# Interface mutations in a minibinder against an Alcaligenes pilus assembly protein

The binder covers a set of strands and neighboring loops on the target, a pilus assembly protein from Alcaligenes. This surface mixes nonpolar, polar and charged side chains, and the 68-residue binder meets it with a strand and two helices. All structures and binding outcomes here are computed predictions, not measurements.

Target sequence: MSILTFKKLAFGCLALSAALLSNQAQASISLSGTRLILPEKQQEASIVVRNDNSPILVQSWLETNTDHDQAELPFAITPALVKVAPNGQQVMRVLYAGGDQGLPRDRETVLWLNIQEIPQQSPGDNQLQIAIRQRIKLFFRPDGLPGSAAQAPVDLQWSVVNAQGAPMLEIHNPSAYHVSMSTLRNAKGQEMEDPGMIAPGQTRRVPLGRSGAQDTLQFRAISDYGSADPYEVRLNGQSKVQARALSSDTP

Starting binder: EREIDVNVFAGRPLTEEEERLIEELADEIERELREQFGPDISDIEFIKEFGKELHRRLPEAFSALHGQ

Co-folded model of the target and the binder:
């Protein structure tokens, strides 16, 4: 059985059959969340996989952000391979080995959790089967980190700098937590380039665009629960300005 | 944030041209759905719509490639 992914395709290993049955059951699972938080003291975190379609196999594994990191991770996901019945559910659990595993003790570690649908039978000579892999972030939090993930978005330090002949918005994350932005808008409500996820201690730069150096910007940051919470930062010409939380639209 | 990869399982090796066709079709469907629904569509809804469109279009794309 061969897998072809259009994102990181190095080669295809397969036999092609012309797909004659366009009414094949669509492989589609849903996850109970968009990220997984694993505090060290809990030793475990879980996510639910739900299958709305035909019976399907689900394979799960963890990886780092880099293909070059071959070190064994001190985490396990269980079950690694499981059949999920139609309209069924499966609790997937990520376990931490505990003790000293050589991970940073002063910041979160981010991993990717892969959830891969796998066809139960090989396609026939004239059939293709489609499966989806979903990848979500897993954040491991050592005990005793300063601050909190909830505070990290307001801990960001914003400056306007000139780089490569243009004004840039510089964002530094001094916290022990990752901050993931989902939107960034100027006072006119125009979207700016998305800085994405800013790791602990990381600095990102995005074009200031049409915004002034003393503009008020709004952004959303993704909480532990997956909500996009609103924030505002008032640029004032000073360096390392901080945002403040706005009233939440949700509890 | 969440990333979604579409995998195609076939009963035989695909040619490079067939692999390219599938990748191009998947990219086209993704672009069209992003334009149609914008950022308001949930990931779950997007995956369902993507799978439906891919299943609908794939047979026609293969027929066109093979001279049908």
């Amino acid at each position: 059985m061969s897998i072809l992914t259009f994102k990181k395709l190095a080669f295809g290993c397969l036999a092609l059959s012309a797909a004659l049955l366009s009414n094949q059951a669509q492989a589609s699972i849903s996850l109970s969340g968009t990220r997984l938080i694993l505090p060290e003291k809990q030793q475990e975190a879980s996510i639910v996989v739900r299958n709305d379609n035909s019976p399907i196999l689900v394979q799960s594994w963890l990886e780092t952000n880099t293909d070059h990191d071959q070190a064994e991770l001190p985490f396990a996901i269980t079950p690694a391979l499981v059949k999920v019945a139609p309209n069924g559910q499966q609790v997937m659990r990520v376990l931490y080995a505990g003790g000293d595993q050589g991970l940073p003790r002063d910041r979160e570690t981010v991993l990717w959790l892969n959830i891969q649908e796998i066809p139960q039978q090989s396609p026939g000579d004239n059939q293709l089967q489609i499966a989806i892999r979903q990848r979500i972030k897993l954040f491991f939090r050592p005990d005793g980190l300063p601050g909190s993930a909830a505070q990290a978005p307001v801990d960001l330090q914003w400056s306007v700098v000139n780089a490569q002949g243009a004004p840039m918005l510089e964002i530094h994350n001094p916290s022990a937590y990752h901050v993931s932005m989902s939107t960034l808008r100027n006072a006119k409500g125009q979207e700016m380039e998305d800085p994405g996820m800013i790791a602990p201690g990381q600095t990102r730069r995005v074009p200031l665009g049409r915004s002034g150096a003393q503009d008020t910007l709004q952004f959303r940051a993704i909480s532990d629960y997956g909500s996009a919470d609103p924030y505002e930062v008032r640029l004032n010409g000073q360096s390392k300005v901080q945002a403040r939380a706005l009233s939440s639209d949700t509890p | 944030e969440r990333e979604i990869d579409v995998n195609v399982f076939a009963g035989r090796p695909l040619t490079e041209e067939e692999e390219r066709l599938i990748e191009e079709l998947a990219d086209e469907i993704e672009r069209e759905l992003r334009e149609q629904f914008g950022p308001d569509i949930s990931d779950i809804e997007f995956i369902k719509e993507f799978g439906k469109e891919l299943h609908r279009r794939l047979p026609e794309a293969f027929s066109a490639l093979h001279g049908q």

Each trial mutates the reference, meaning the best design so far, and is compared with it. Mutated positions always belong to the binder.

## The strand and its adjoining loop

Trial 1 changes V to R at position 8 and F to L at position 9. Both strand residues form backbone hydrogen bonds to the target. V8 also rests on target L128, and F9 on a patch including P119, P123 and A131. Per the model, the pair probably lowers affinity. No reliable pose emerges, and the starting design remains the reference. A charge beside L128 or the missing ring could be responsible.

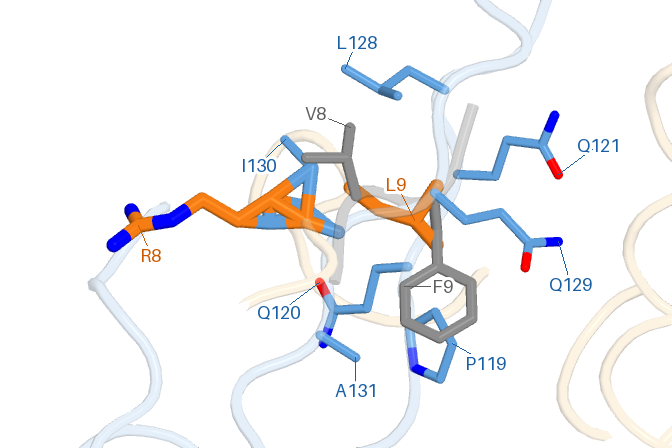
V to R at position 8 and F to L at position 9 near target P119, L128 and A131, with old side chains gray, new ones orange and target residues blue. In every panel, a dashed line is a polar contact in that particular model; a bond that most other predictions lack is treated as absent in the text.

Trial 2 changes F to Y at position 9, where the ring lies against that same patch. The predicted outcome is no real change in binding, so F9 stays. In a shifted pose, Y9 retains target P119, A131 and the backbone bond to Q129, while binder V6 picks up target L9. Either aromatic ring appears acceptable.

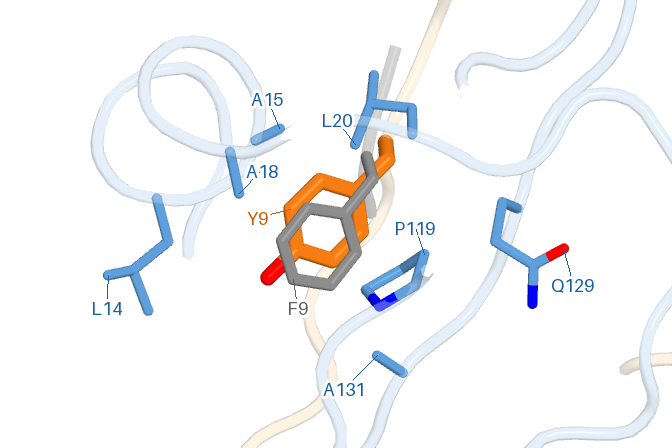
F to Y at position 9, with target P119, Q129 and A131.

Trial 3 changes G to Y at position 11, a loop residue that grazes target P123, G124 and Q127. The mutation is predicted to compromise affinity and is dropped. The binder cannot be placed with confidence, perhaps because the loop needs the small size or backbone freedom of glycine.

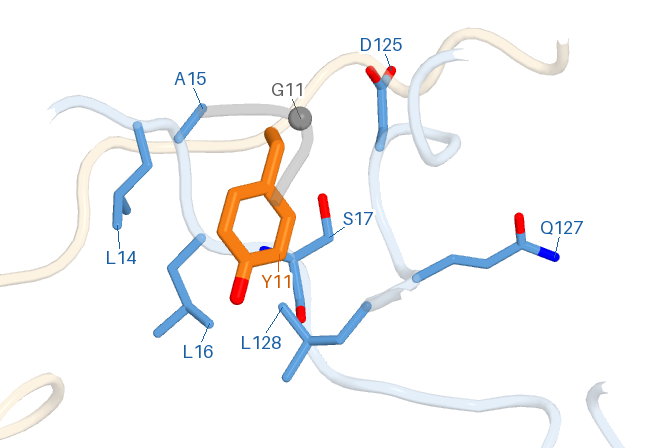
G to Y at position 11, overlaid on the reference pose near target D125, Q127 and L128.

## The helices and the strand core

Trial 4 changes E to D at position 19, in the first helix, where E19 leans on target L4. In the model, this likely disfavors complex formation, and E19 is retained. The pose becomes uncertain. Aspartate keeps the charge but is shorter and less suited to helices, and either difference might matter.

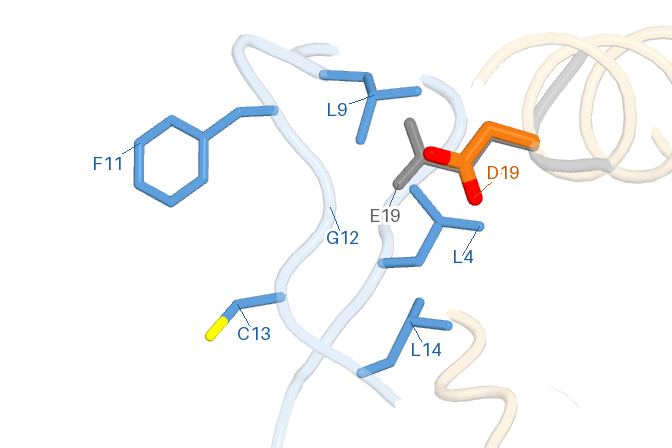
E to D at position 19, overlaid on the reference pose near target L4, L9 and F11.

Trial 5 changes I to V at position 4 and V to L at position 6. I4 only brushes target I132 and R133, while V6 contacts target F6. Per the model, the pair probably weakens binding, so neither is kept. No dependable complex is obtained. Position 4 loses bulk and position 6 loses the beta branching that suits a strand, but their effects cannot be separated.

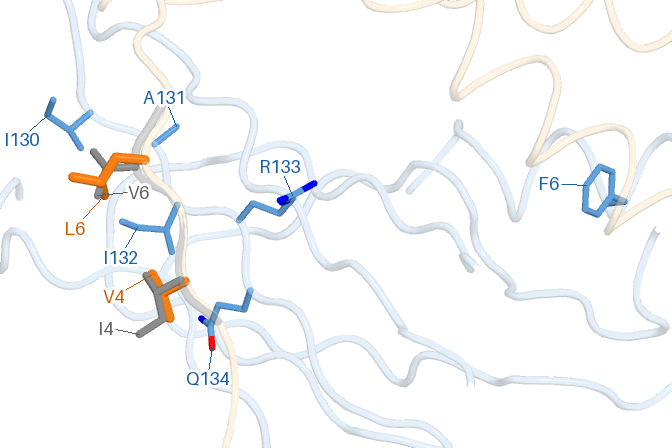
I to V at position 4 and V to L at position 6, with target F6, I132 and R133.

Trial 6 changes L to R at position 58, where the second helix meets target L128. The computed outcome is a loss of binding, and L58 stays. The placement is unreliable, plausibly because a charged group is a poor partner for this nonpolar spot.

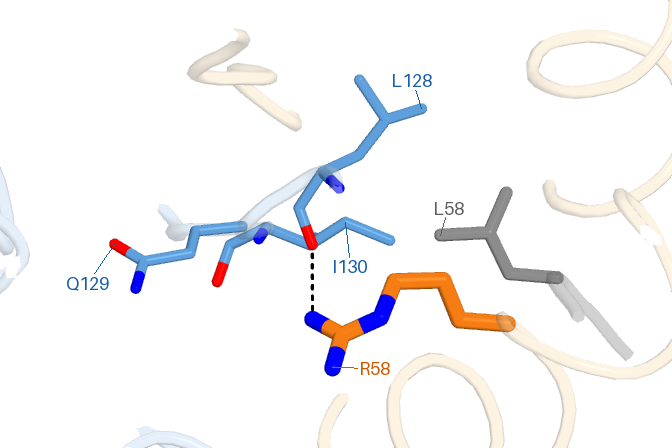
L to R at position 58, with target L128, Q129 and I130.

Trial 7 changes R to N at position 12 and I to E at position 47. R12 skims target L14 and S17 from a loop, and I47 sits against target I132. The double mutation is expected to compromise affinity and is discarded. It yields no convincing pose. Placing a carboxylate against I132 may be costly, although the loop mutation could also contribute.

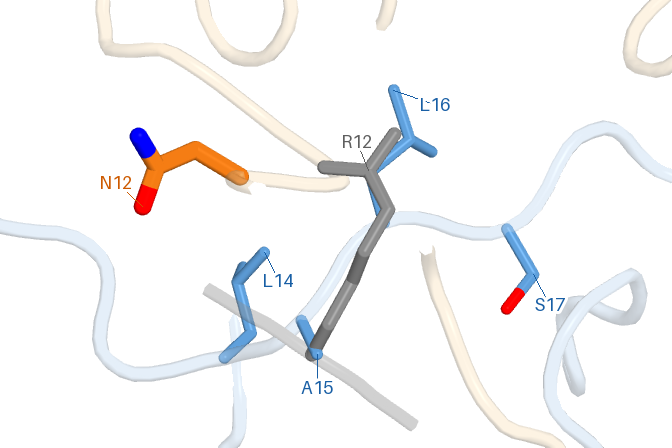
R to N at position 12, overlaid on the reference pose near target L14 and S17.

## The amino terminus and the second helix

Trial 8 changes E to D at position 1 and E to L at position 18. E1 forms salt bridges with target R35 and K137, whereas E18 has no persistent target contact. The pair likely leaves modelled complex formation unaffected and is not adopted. Although the pose differs, D1 keeps the salt bridges and adds contact with target I222. L18 finds no stable partner. The shorter acid seems adequate at the terminus.

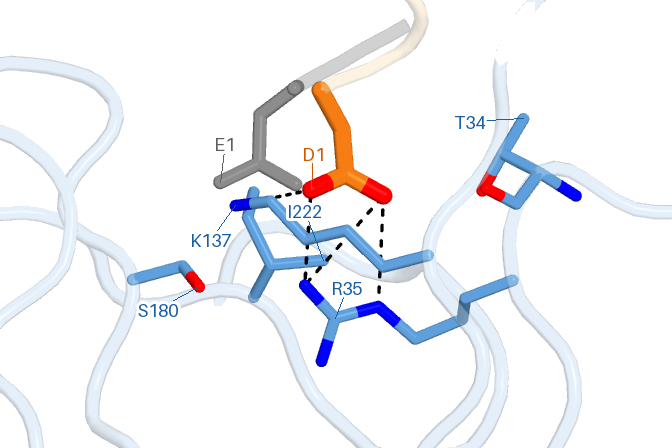
E to D at position 1, with target R35, K137 and I222.

Trial 9 changes I to H at position 47, the partner of target I132. Per the model, this probably lowers affinity, so I47 remains. The pose is poorly defined. Both polar replacements tried here accompany a predicted loss, suggesting a preference for an aliphatic side chain, though only histidine is tested alone.

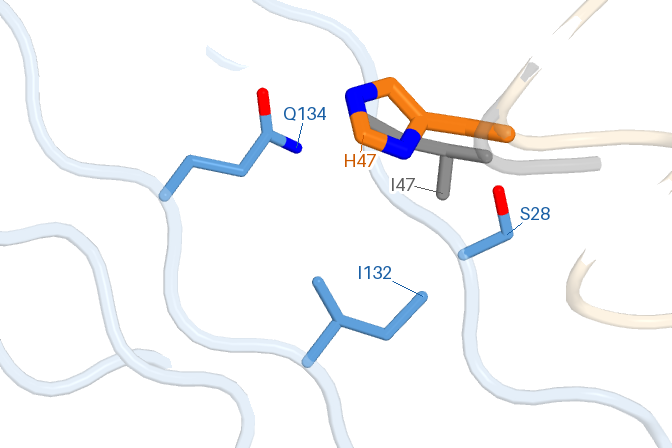
I to H at position 47, overlaid on the reference pose near target I132 and Q134.

Trial 10 changes K to P at position 52, which makes only glancing contact with target Q26. The predicted outcome is essentially unchanged binding, and the reference stands. The pose shifts, and P52 holds no lasting target contact. Proline usually disturbs a helix, and the contacts do not explain its tolerance here.

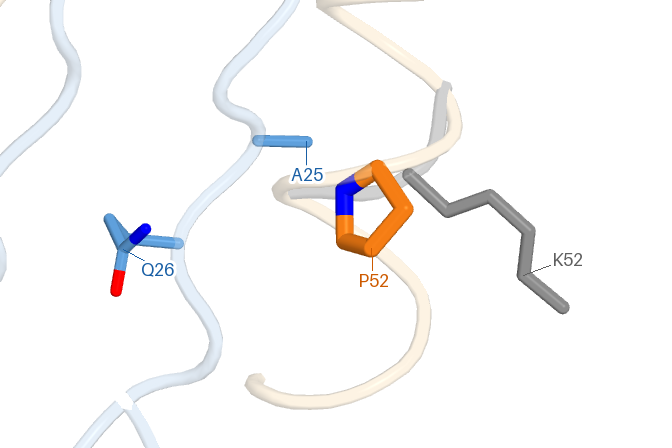
K to P at position 52, with target A25 and Q26.

Trial 11 changes E to Y at position 3 and L to Y at position 14. E3 lies against target W112 and engages R135 through a backbone hydrogen bond and a salt bridge. Binder L14 is in marginal contact with target L4. The mutations are predicted to compromise affinity and are set aside. The complex is not confidently modelled, possibly through loss of the charge pair or crowding in the loop.

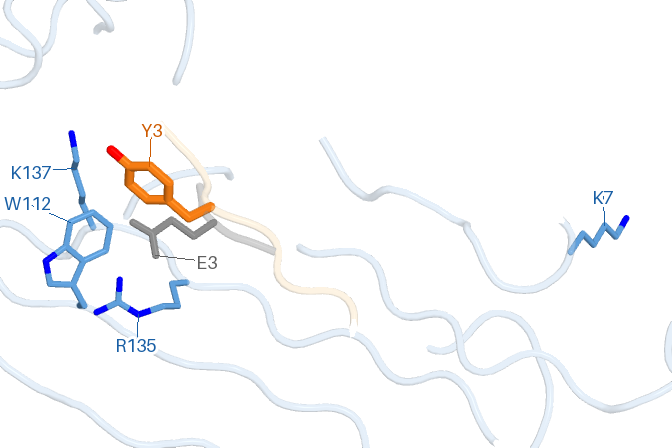
E to Y at position 3, with target W112, R135 and K137.

Trial 12 changes E to Q at position 1, the salt-bridge partner of target R35 and K137. In the prediction, this likely disfavors complex formation, and E1 stays. No trustworthy pose results. Glutamine keeps the length without the charge, while the aspartate tolerated in trial 8 does the reverse, so charge appears to matter more.

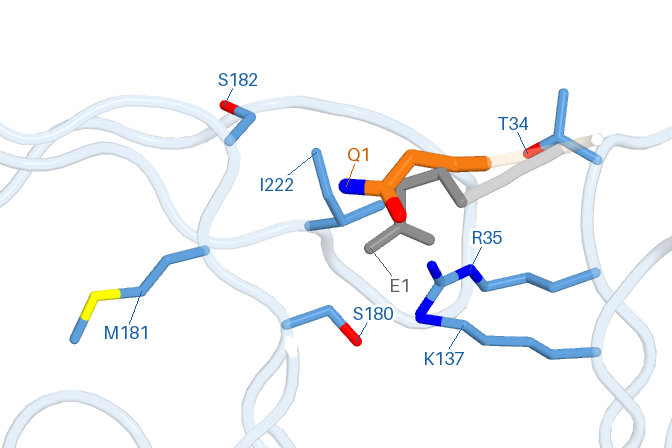
E to Q at position 1, with target R35, K137 and I222.

## The first helix and the paired strand

Trial 13 changes A to I at position 26, where the first helix touches target F6. Per the model, this probably boosts affinity, and the variant becomes the reference. I26 itself has no consistent target contact. The pose shifts, however, bringing binder I4 onto target Q134 and binder L58 onto target I130. The benefit may therefore be indirect, with the larger side chain altering how the binder sits.

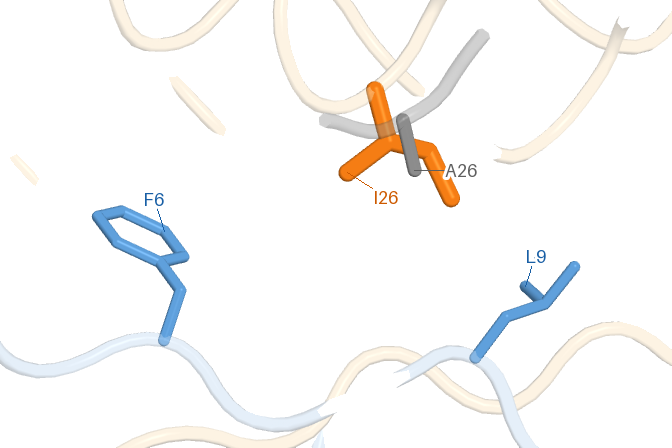
A to I at position 26, with target F6 and L9.

Trial 14 changes D to Y at position 5 and V to I at position 6. In the current reference, D5 contacts target K7 and holds R133 by a salt bridge and a backbone hydrogen bond. V6 lightly touches target L9, I130 and A131. The computed outcome is a gain in binding, and both mutations are carried forward.

Y5 gives up the salt bridge but keeps the backbone bond, lies against target K8, R133 and R135, and hydrogen-bonds to K8. I6 contacts target K7 and L9 and pairs its backbone with K8 and A10. Elsewhere, binder E1 regains a salt bridge to target R35, and binder F9 reaches target L14. An aromatic ring suits long basic side chains, and isoleucine adds bulk while remaining beta-branched, unlike the leucine of trial 5. Either mutation, or both, could explain the gain.

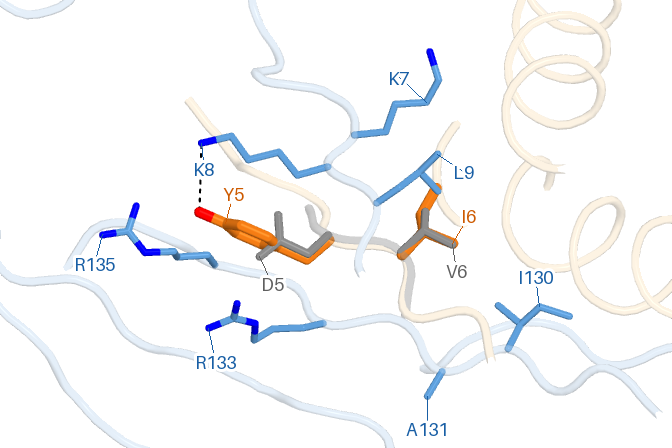
D to Y at position 5 and V to I at position 6, with target K7, K8, L9, R133 and R135.

Trial 15 changes N to F at position 7. N7 hydrogen-bonds to target Q116 and to the backbone of A131, against which it also rests. The mutation is predicted to boost affinity and joins the reference. F7 preserves the backbone pairing with A131 and covers both A131 and R133. Binder K48 and H55 gain hydrogen bonds to target S28 and E117, respectively, while binder E1 loses its salt bridge to R35. The added packing plausibly outweighs the lost polar contacts.

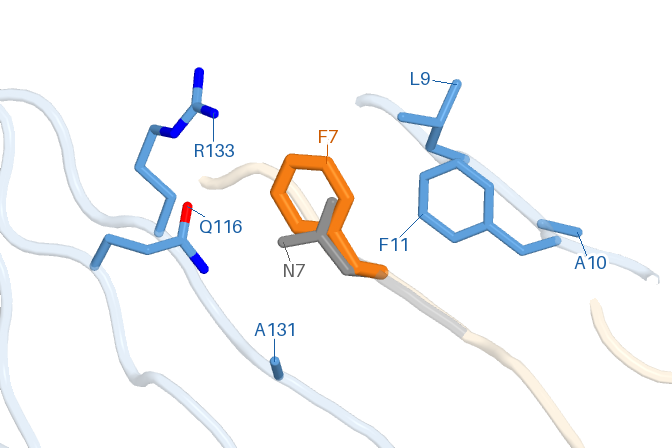
N to F at position 7, with target Q116, A131 and R133.

Trial 16 changes R to I at position 2. R2 hydrogen-bonds to target Q134 and the G33 backbone, and lies against T34 and I136. According to the model, this likely favors complex formation, so it is kept. I2 loses the hydrogen bonds but nestles against T34, Q134 and I136, and binder F9 lets go of target L14. A compact nonpolar side chain may fit better here, and it removes a positive charge near target R35.

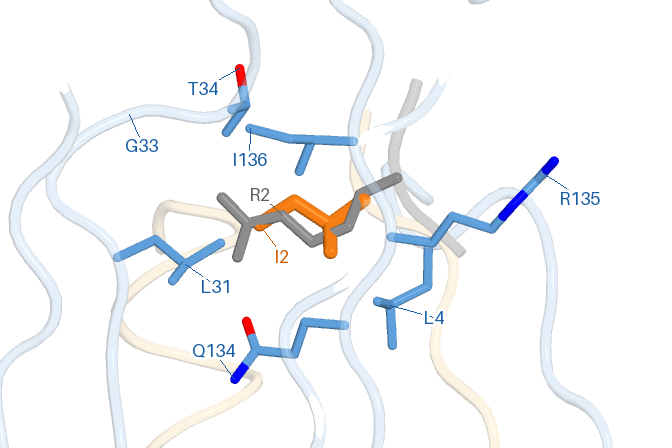
R to I at position 2, with target G33, T34, Q134 and I136.

## The helical face

Trial 17 changes I to M at position 22, which now contacts target L128. Per the model, this probably does not alter affinity, and I22 is retained. M22 meets the same leucine. Elsewhere, contacts appear with target I130, L14 and S2, while binder P59 leaves I130. The two nonpolar side chains seem to serve about equally well.

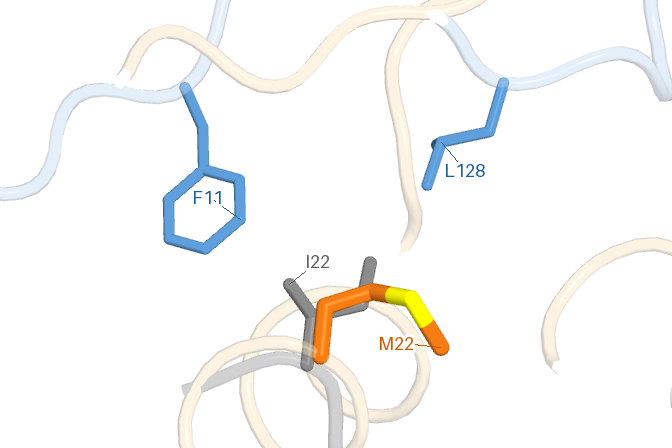
I to M at position 22, with target F11 and L128.

Trial 18 changes D to E at position 43 and H to K at position 55. D43 just reaches target T34, while H55 rests on target A27 and I130 and hydrogen-bonds to the A27 backbone. The predicted outcome is a gain in binding, and both mutations enter the reference.

E43 remains peripheral, close to target L4 and T34. K55 keeps the A27 hydrogen bond and the I130 contact, and adds a backbone hydrogen bond to target Q26 and a salt bridge with E117. Binder E1, I4 and K48 gain contacts with target I222, L4 and S30, respectively. Lysine's reach and charge offer a plausible explanation, but neither mutation is tested alone.

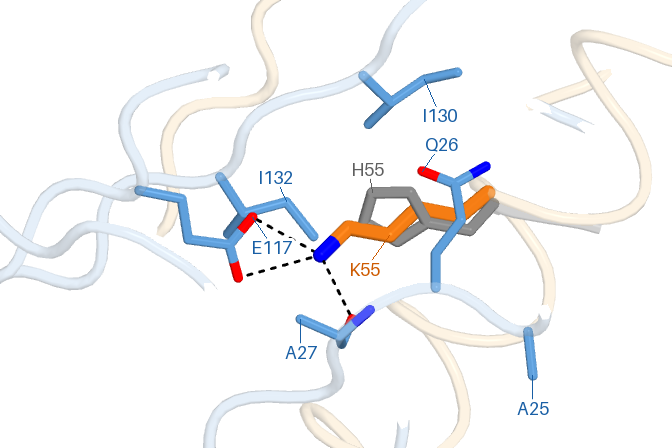
H to K at position 55, with target Q26, A27, E117 and I130.

## The interface as a whole

The best design is the product of trial 18 and carries I2, Y5, I6, F7, I26, E43 and K55. It is predicted to bind far better than the starting design, with a confidently modelled interface.

Final binder: EIEIYIFVFAGRPLTEEEERLIEELIDEIERELREQFGPDISEIEFIKEFGKELKRRLPEAFSALHGQ

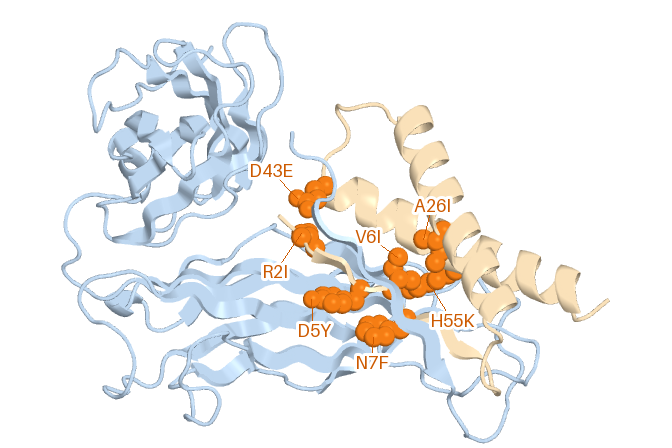
The whole final complex, with the target pale blue, the binder pale orange and side chains that differ from the start as orange spheres.

The predictions favor a binder strand that pairs on one side with the target segment from Q129 to R135, and on the other with the segment from F6 to L14. Along this strand, they favor aromatic rings at positions 5, 7 and 9, over target R133, A131 and P119, respectively. Beta-branched nonpolar residues suit positions 4, 6 and 8, although that evidence comes from paired mutations. Isoleucine suits position 2, beside target I136.

In the helices, the predictions favor nonpolar side chains at positions 22, 47 and 58, and isoleucine over alanine at 26. In the final complex, binder I22 meets target F11 and L128, I26 meets L9, I47 meets L4 and Q134, and L58 meets I130. The favored charges face complementary ones, with acids at binder positions 1 and 3 near target R35 and R135, and lysine at 55 near target E117.

The single mutations to avoid, by prediction, are a neutral amide at position 1, a bulky ring in place of G11, a shorter acid at 19, histidine at 47 and arginine at 58. Existing polar contacts need not all be preserved, since positions 2, 5 and 7 trade them for packing in designs with better predicted binding.